# A nanobody against a Nocardia DUF2283 domain-containing protein

The nanobody covered a surface of β-strands and adjoining loops on its target, a DUF2283 domain-containing protein from Nocardia. This surface mixed exposed backbone with tyrosines, small hydrophobic side chains, arginines and acidic groups.

Target sequence: MNLLIRNYNDDKDLIMQSDYVDYLTWDEQHNVAYLALRPNNSGTRRVARTLQVCDEAGDEVVAALDFGADGELMGIELLNAATQLGAALKASAREQQANT

Starting nanobody: QVQLQESGGGLVQPGGSLRLSCAASGFIISDGTMYWVRQAPEKGLEWVSTIGPDESSKYYKDSVKGRFTVSRDNAKNTLYLQMNSLKPEDAAQYYCAARFFLDGIVQYYRGQGTQVTVSS

All structures and changes in binding described here were computed, not measured. Residues are numbered sequentially along each chain, without an antibody numbering scheme. Every replacement was made in the nanobody, and each mutant was built on and compared with the working design, the best sequence up to that point.

## 1. p.Ile105Pro and p.Tyr108His

In CDR3, Ile105 rested on target Tyr23, while Tyr108 lay against target Val32 and hydrogen-bonded to Glu77. The mutant ranked about level with the starting design and was set aside.

Proline and histidine preserved those contacts, which may explain the tie, although binder Tyr35 and Gly104 lost their hydrogen bonds to the target.

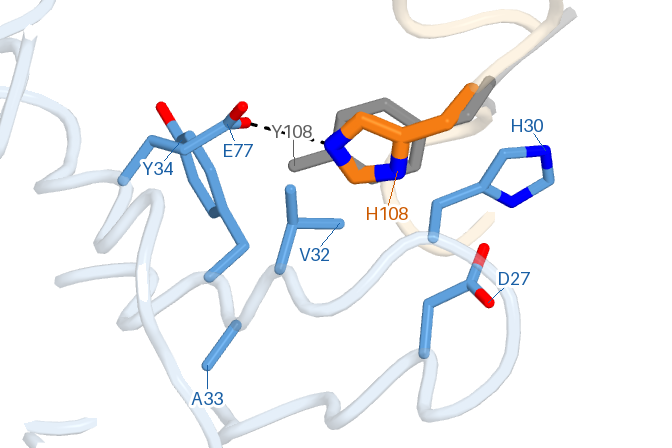
The p.Tyr108His site, with the old side chain gray, the new one orange, and target residues including Val32, Tyr34 and Glu77 blue. Throughout, dashed lines are the polar contacts of just the one model drawn; only those that persist from model to model count as bonds in the text.

## 2. p.Ser57Ala and p.Ile105Val

Ser57 in CDR2 hydrogen-bonded to the backbone of target Thr50, and Ile105 leaned on target Tyr23. Computed binding hardly moved, so the starting design stayed.

Both smaller side chains only grazed their partners, suggesting that neither original contact contributed much.

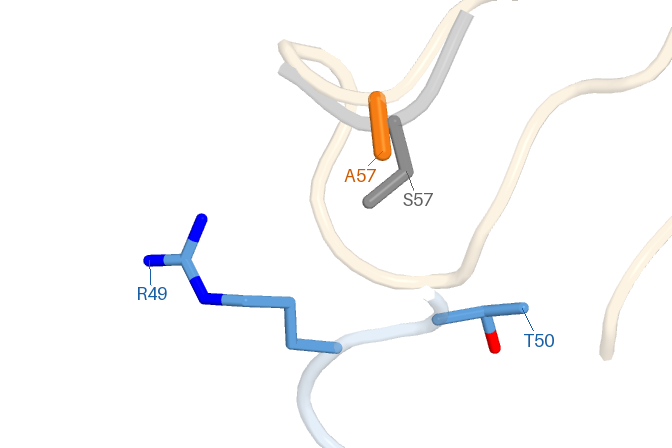
The p.Ser57Ala site beside target Arg49 and Thr50.

## 3. p.Ser57Arg and p.Gly104Leu

Ser57 bonded to the target backbone at Thr50, while Gly104 in CDR3 used its own backbone to bond to target Tyr23 and Arg45. The ranking was essentially unchanged, and neither replacement was kept.

Leu104 retained those bonds and added packing along target Gly43, Thr44 and Arg45. Arg57 reached target Leu51 and Arg49, bringing two positive charges together. Repulsion may have offset the extra packing.

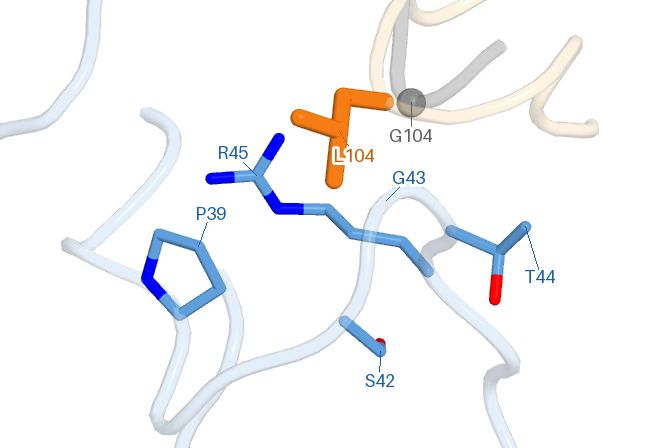
The p.Gly104Leu site with target Gly43, Thr44 and Arg45.

## 4. p.Asp54Asn and p.Tyr108Trp

Asp54 in CDR2 only brushed target Ala48, whereas Tyr108 contacted target Val32 and hydrogen-bonded to Glu77. Computed binding went up, and this mutant became the working design.

Asn54 had no stable partner, and Trp108 kept only the Val32 contact. Binder Tyr59 and Asp62 also lost contacts, so the interactions did not explain the gain. Broader coverage by the indole or removal of a charge might have helped, but the replacements were not tested separately.

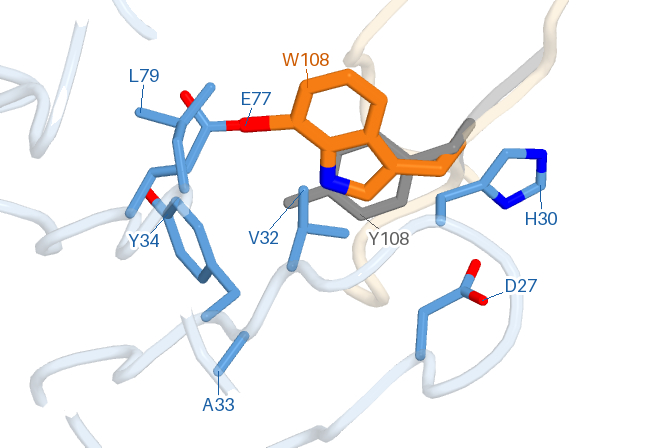
The p.Tyr108Trp site among target Asp27, Val32, Tyr34 and Glu77.

## 5. p.Ser57Asp and p.Gly104Asn

Ser57 now only skimmed target Arg49, Thr50 and Leu51, and Gly104 still made backbone bonds to target Tyr23 and Arg45. The pair ranked better and was carried forward.

Asp57 formed a salt bridge with target Arg49 and bonded to the Thr50 backbone. Asn104 kept glycine's bonds, added others to the backbone of target Gly43 and Arg45, and settled against Thr44. Binder Tyr59 and Asp62 regained their hydrogen bonds, and Asn54 met target Arg49. Either charge pairing or a closer polar fit to the loop could have supplied the gain.

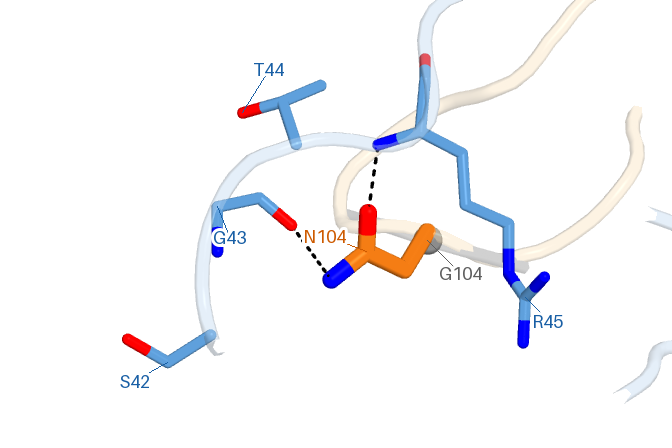
The p.Gly104Asn site along the target loop from Ser42 to Arg45.

## 6. p.Asn104Phe and p.Val106Ile

Asn104 bonded to the target loop at Gly43 and Arg45. Nearby in CDR3, Val106 touched target Tyr34 and made a backbone bond to Tyr23. Computed binding held steady, leaving the working design in place.

Phe104 kept its backbone bonds and lay along target Ser42, Gly43 and Arg45, while Ile106 behaved like valine. New packing plausibly compensated for the lost side-chain hydrogen bonds.

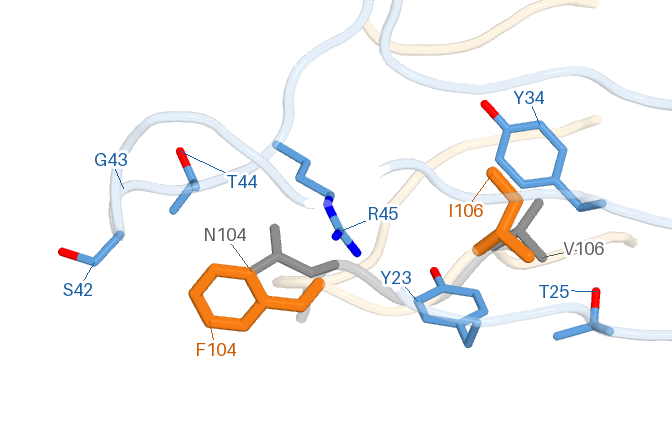
The p.Asn104Phe and p.Val106Ile sites with target Tyr23, Tyr34 and Ser42 to Arg45.

## 7. p.Tyr35Asn and p.Tyr59Met

Tyr35 in CDR1 hydrogen-bonded to target Glu77. Tyr59 in CDR2 lay across target Leu51 and Gln52 and bonded to that strand's backbone at Thr50. This mutant ranked worse and was dropped.

Asn35 scarcely reached the target, Met59 held only Gln52, and binder framework residue Trp47 lost contact with target Gln52, Cys54 and Glu60. One or both tyrosines probably supported the neighboring packing as well as their own contacts.

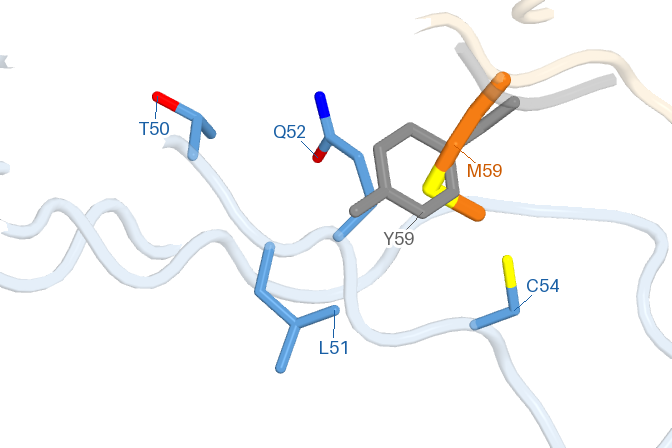
The p.Tyr59Met site against target Thr50, Leu51, Gln52 and Cys54.

## 8. p.Thr50Leu and p.Asn54Val

The binder's Thr50, in CDR2, hydrogen-bonded to target Gln52, and Asn54 rested on target Arg49. Computed binding went down, and the pair was discarded.

Val54 still touched Arg49, but Leu50 contacted the target's Thr50 in place of Gln52, and binder Trp47 lost some packing. Leucine's side chain cannot hydrogen-bond, making it the likelier cause.

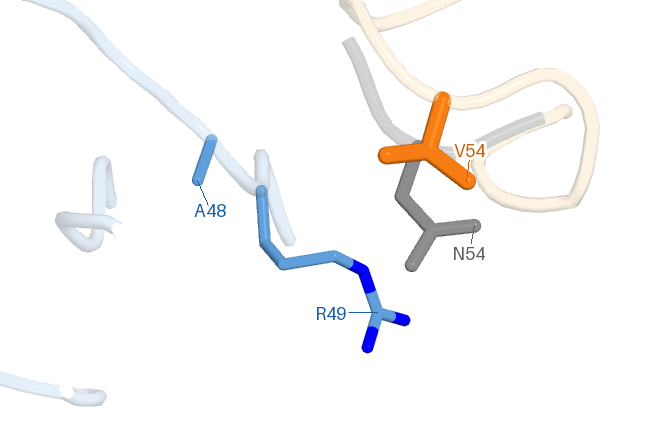
The p.Asn54Val site near target Ala48 and Arg49.

## 9. p.Asp57Ser and p.Phe101Leu

Asp57 paired with target Arg49, while Phe101 in CDR3 sat among target Tyr34, Arg45 and Val47. The mutant ranked far worse and was not kept.

Ser57 retained the bond to the target backbone but lacked the salt bridge, and Leu101 reached only Arg45. Leucine probably underfilled a site suited to a broad aromatic ring, though the lost charge could have contributed.

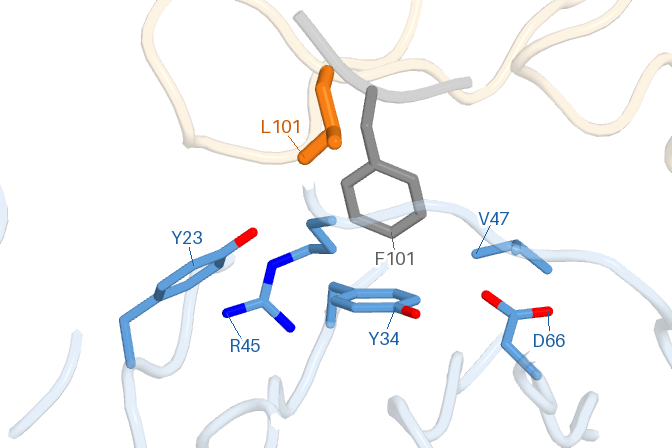
The p.Phe101Leu site among target Tyr34, Arg45 and Val47.

## 10. p.Tyr59Leu and p.Ile105Val

Tyr59 spanned the target strand from Thr50 to Gln52, and Ile105 contacted target Tyr23. Computed binding went down sharply, so the working design stood.

Leu59 touched target Gln52 and Cys54 but offered no hydrogen bond. Binder Trp47 and Thr50 each lost an interaction with Gln52, and binder Lys61 lost its salt bridge to target Asp59. Val105 made only glancing contact, but that had been tolerated in mutant 2, pointing to the missing tyrosine.

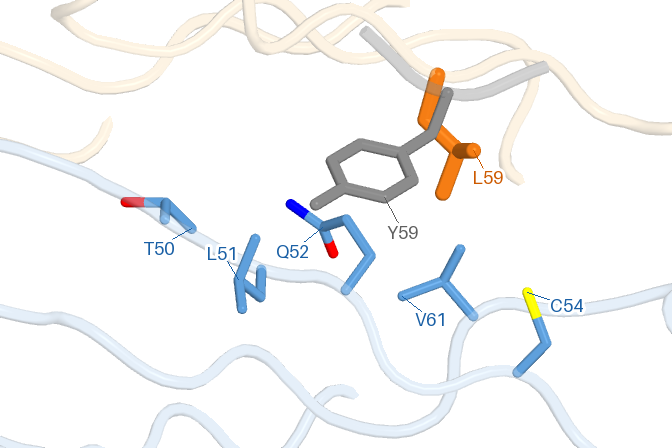
The p.Tyr59Leu site with target Thr50, Leu51, Gln52 and Cys54.

## 11. p.Asp57Asn and p.Ile105Met

Asp57 engaged target Arg49 and the adjacent Thr50 backbone, while Ile105 lay on target Tyr23. No clear change in rank followed, and neither replacement was adopted.

Asn57 kept the backbone bond without the salt bridge, Met105 stayed on Tyr23, and binder Asn104 rearranged its hydrogen bonds. The salt bridge thus seemed dispensable, making p.Phe101Leu the stronger suspect in mutant 9.

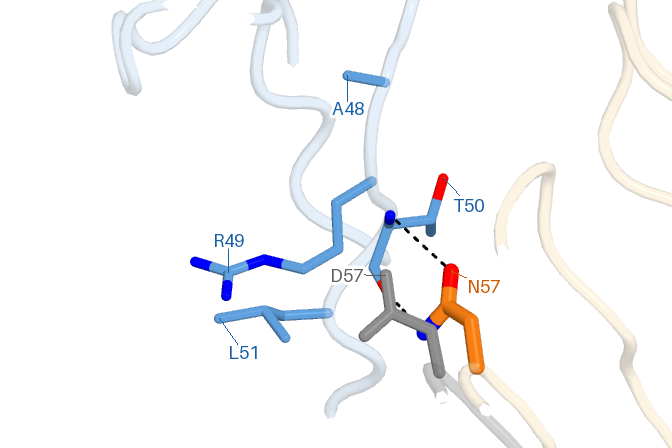
The p.Asp57Asn site beside target Arg49, Thr50 and Leu51.

## 12. p.Asn54Ser and p.Asn104Asp

Asn54 touched target Arg49, and Asn104 fitted against the target loop from Gly43 to Arg45. With computed binding about the same, the working design was retained.

Ser54 made only faint contact. Asp104 lost Gly43 and Thr44 but kept the bonds to target Tyr23 and Arg45, suggesting that the surrendered contacts mattered little.

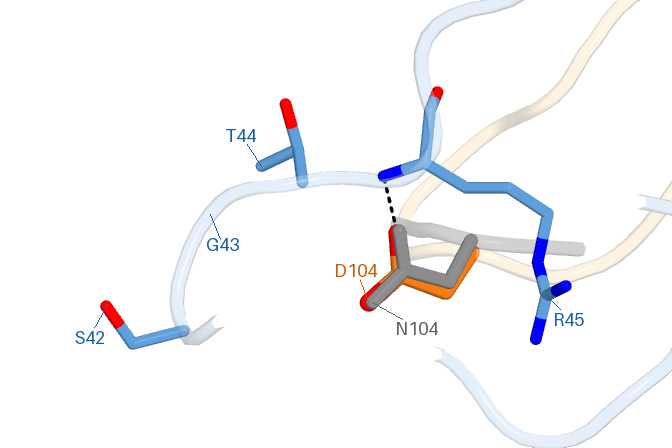
The p.Asn104Asp site with target Gly43, Thr44 and Arg45.

## 13. p.Tyr59Leu and p.Asn104Tyr

Tyr59 bonded to the backbone of target Thr50 and covered Leu51 and Gln52, while Asn104 bonded to target Tyr23, Gly43 and Arg45. This combination ranked far worse and was dropped.

Tyr104 left the loop for target Asp22, keeping its backbone bond to Tyr23. Leu59 again touched target Gln52 and Cys54, and binder Trp47 and Thr50 again lost interactions with Gln52. A second large loss with the same leucine implicated position 59.

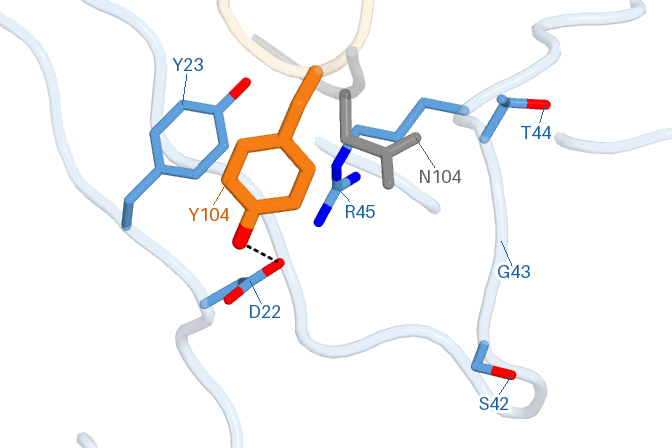
The p.Asn104Tyr site with target Asp22, Tyr23 and Arg45.

## 14. p.Tyr35Val and p.Tyr59Thr

Tyr35 reached target Glu77, and Tyr59 ran along target Thr50, Leu51 and Gln52. Computed binding went down steeply, and both tyrosines stayed in the working design.

Val35 found no lasting partner, while Thr59 touched only Gln52. Binder Trp47 and Thr50 once more lost interactions with that glutamine. Threonine has a hydroxyl, but apparently lacked the reach and flat surface of tyrosine.

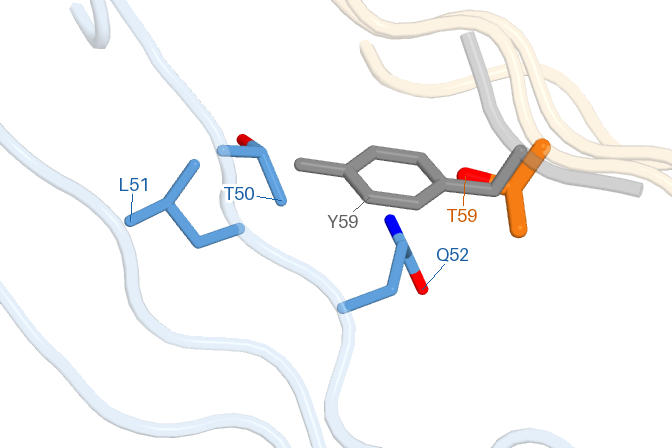
The p.Tyr59Thr site against target Thr50, Leu51 and Gln52.

## 15. p.Asp57Asn and p.Arg99Trp

Asp57 paired with target Arg49. Arg99 in CDR3 lay against target Tyr34 and formed salt bridges with Asp66 and Glu77. The mutant ranked worse and was set aside.

Trp99 contacted target Val32, Ala33, Tyr34 and Leu79 and hydrogen-bonded to Glu77, while Asn57 kept only its bond to the target backbone. Since Asn57 had been tolerated in mutant 11, the likely lesson was that extra packing could not replace a positive charge at this acidic patch.

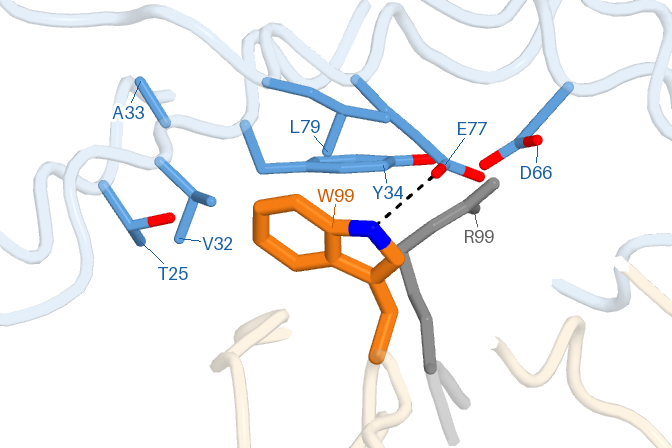
The p.Arg99Trp site among target Val32, Tyr34, Asp66, Glu77 and Leu79.

## 16. p.Thr33Val and p.Val106Ala

Thr33 in CDR1 hydrogen-bonded to target Thr50, while Val106 touched target Tyr34 and made a backbone bond to Tyr23. Computed binding went up, and both replacements entered the working design.

Val33 exchanged the hydrogen bond for packing against the same threonine, and Ala106 kept both contacts at its position. Binder Trp108 gained contact with target Asp27, while binder Arg99 came off target Tyr34. Valine may have been easier to bury than threonine, or alanine may have given CDR3 room to settle; their effects were not separated.

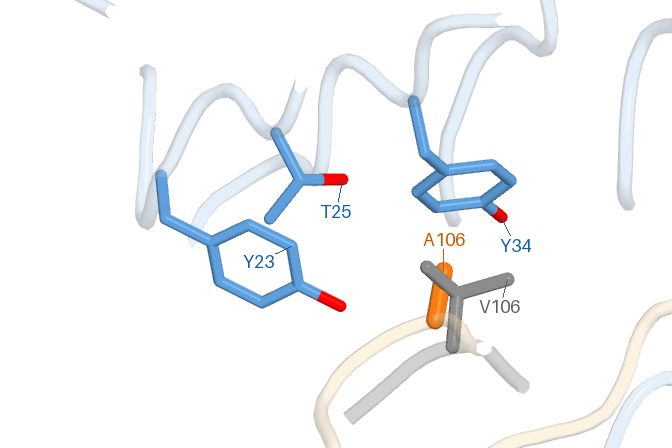
The p.Val106Ala site with target Tyr23, Thr25 and Tyr34.

## 17. p.Tyr35Arg and p.Phe101Trp

Tyr35 bonded to target Glu77 and touched Leu79, and Phe101 nestled among target Tyr34, Arg45 and Val47. The mutant ranked alongside the working design and did not displace it.

Arg35 formed a salt bridge with Glu77, and Trp101 kept phenylalanine's partners. Each apparently preserved the useful chemistry: a long hydrogen-bond donor at 35 and an aromatic ring at 101.

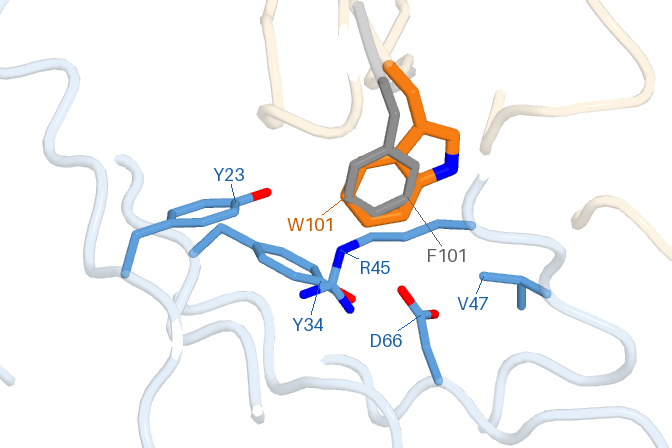
The p.Phe101Trp site among target Tyr34, Arg45 and Val47.

## The final design

Mutant 16 was the best overall and ranked far better than the start. It carried p.Thr33Val, p.Asp54Asn, p.Ser57Asp, p.Gly104Asn, p.Val106Ala and p.Tyr108Trp.

Final nanobody: QVQLQESGGGLVQPGGSLRLSCAASGFIISDGVMYWVRQAPEKGLEWVSTIGPNESDKYYKDSVKGRFTVSRDNAKNTLYLQMNSLKPEDAAQYYCAARFFLDNIAQWYRGQGTQVTVSS

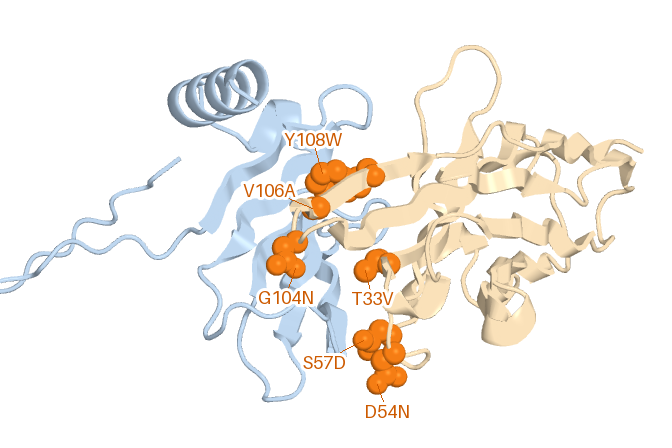
The whole final complex, with the target pale blue, the binder pale orange and side chains that differ from the start as orange spheres.

## What the predictions favored

The predictions favored keeping three binder anchors, each inferred from paired replacements. These were Tyr59 along the target strand from Thr50 to Gln52, an aromatic residue at 101 among target Tyr34, Arg45 and Val47, and positively charged Arg99 facing target Asp66 and Glu77. Binder Trp47 and Thr50 supported the contact at target Gln52, and tyrosine or arginine at binder position 35 reached target Glu77.

Predicted gains came around these anchors, in pairs: Asn54 with Trp108, Asp57 with Asn104, and Val33 with Ala106. Binder positions 104 to 106 accepted varied side chains, probably because much of their grip came through backbone hydrogen bonds.

The mutants that ranked worse argued against leucine at binder position 50 or 101, tryptophan at 99 and possibly short side chains at 35. Above all, the predictions favored leaving Tyr59 alone, since computed binding went down in every mutant that replaced it.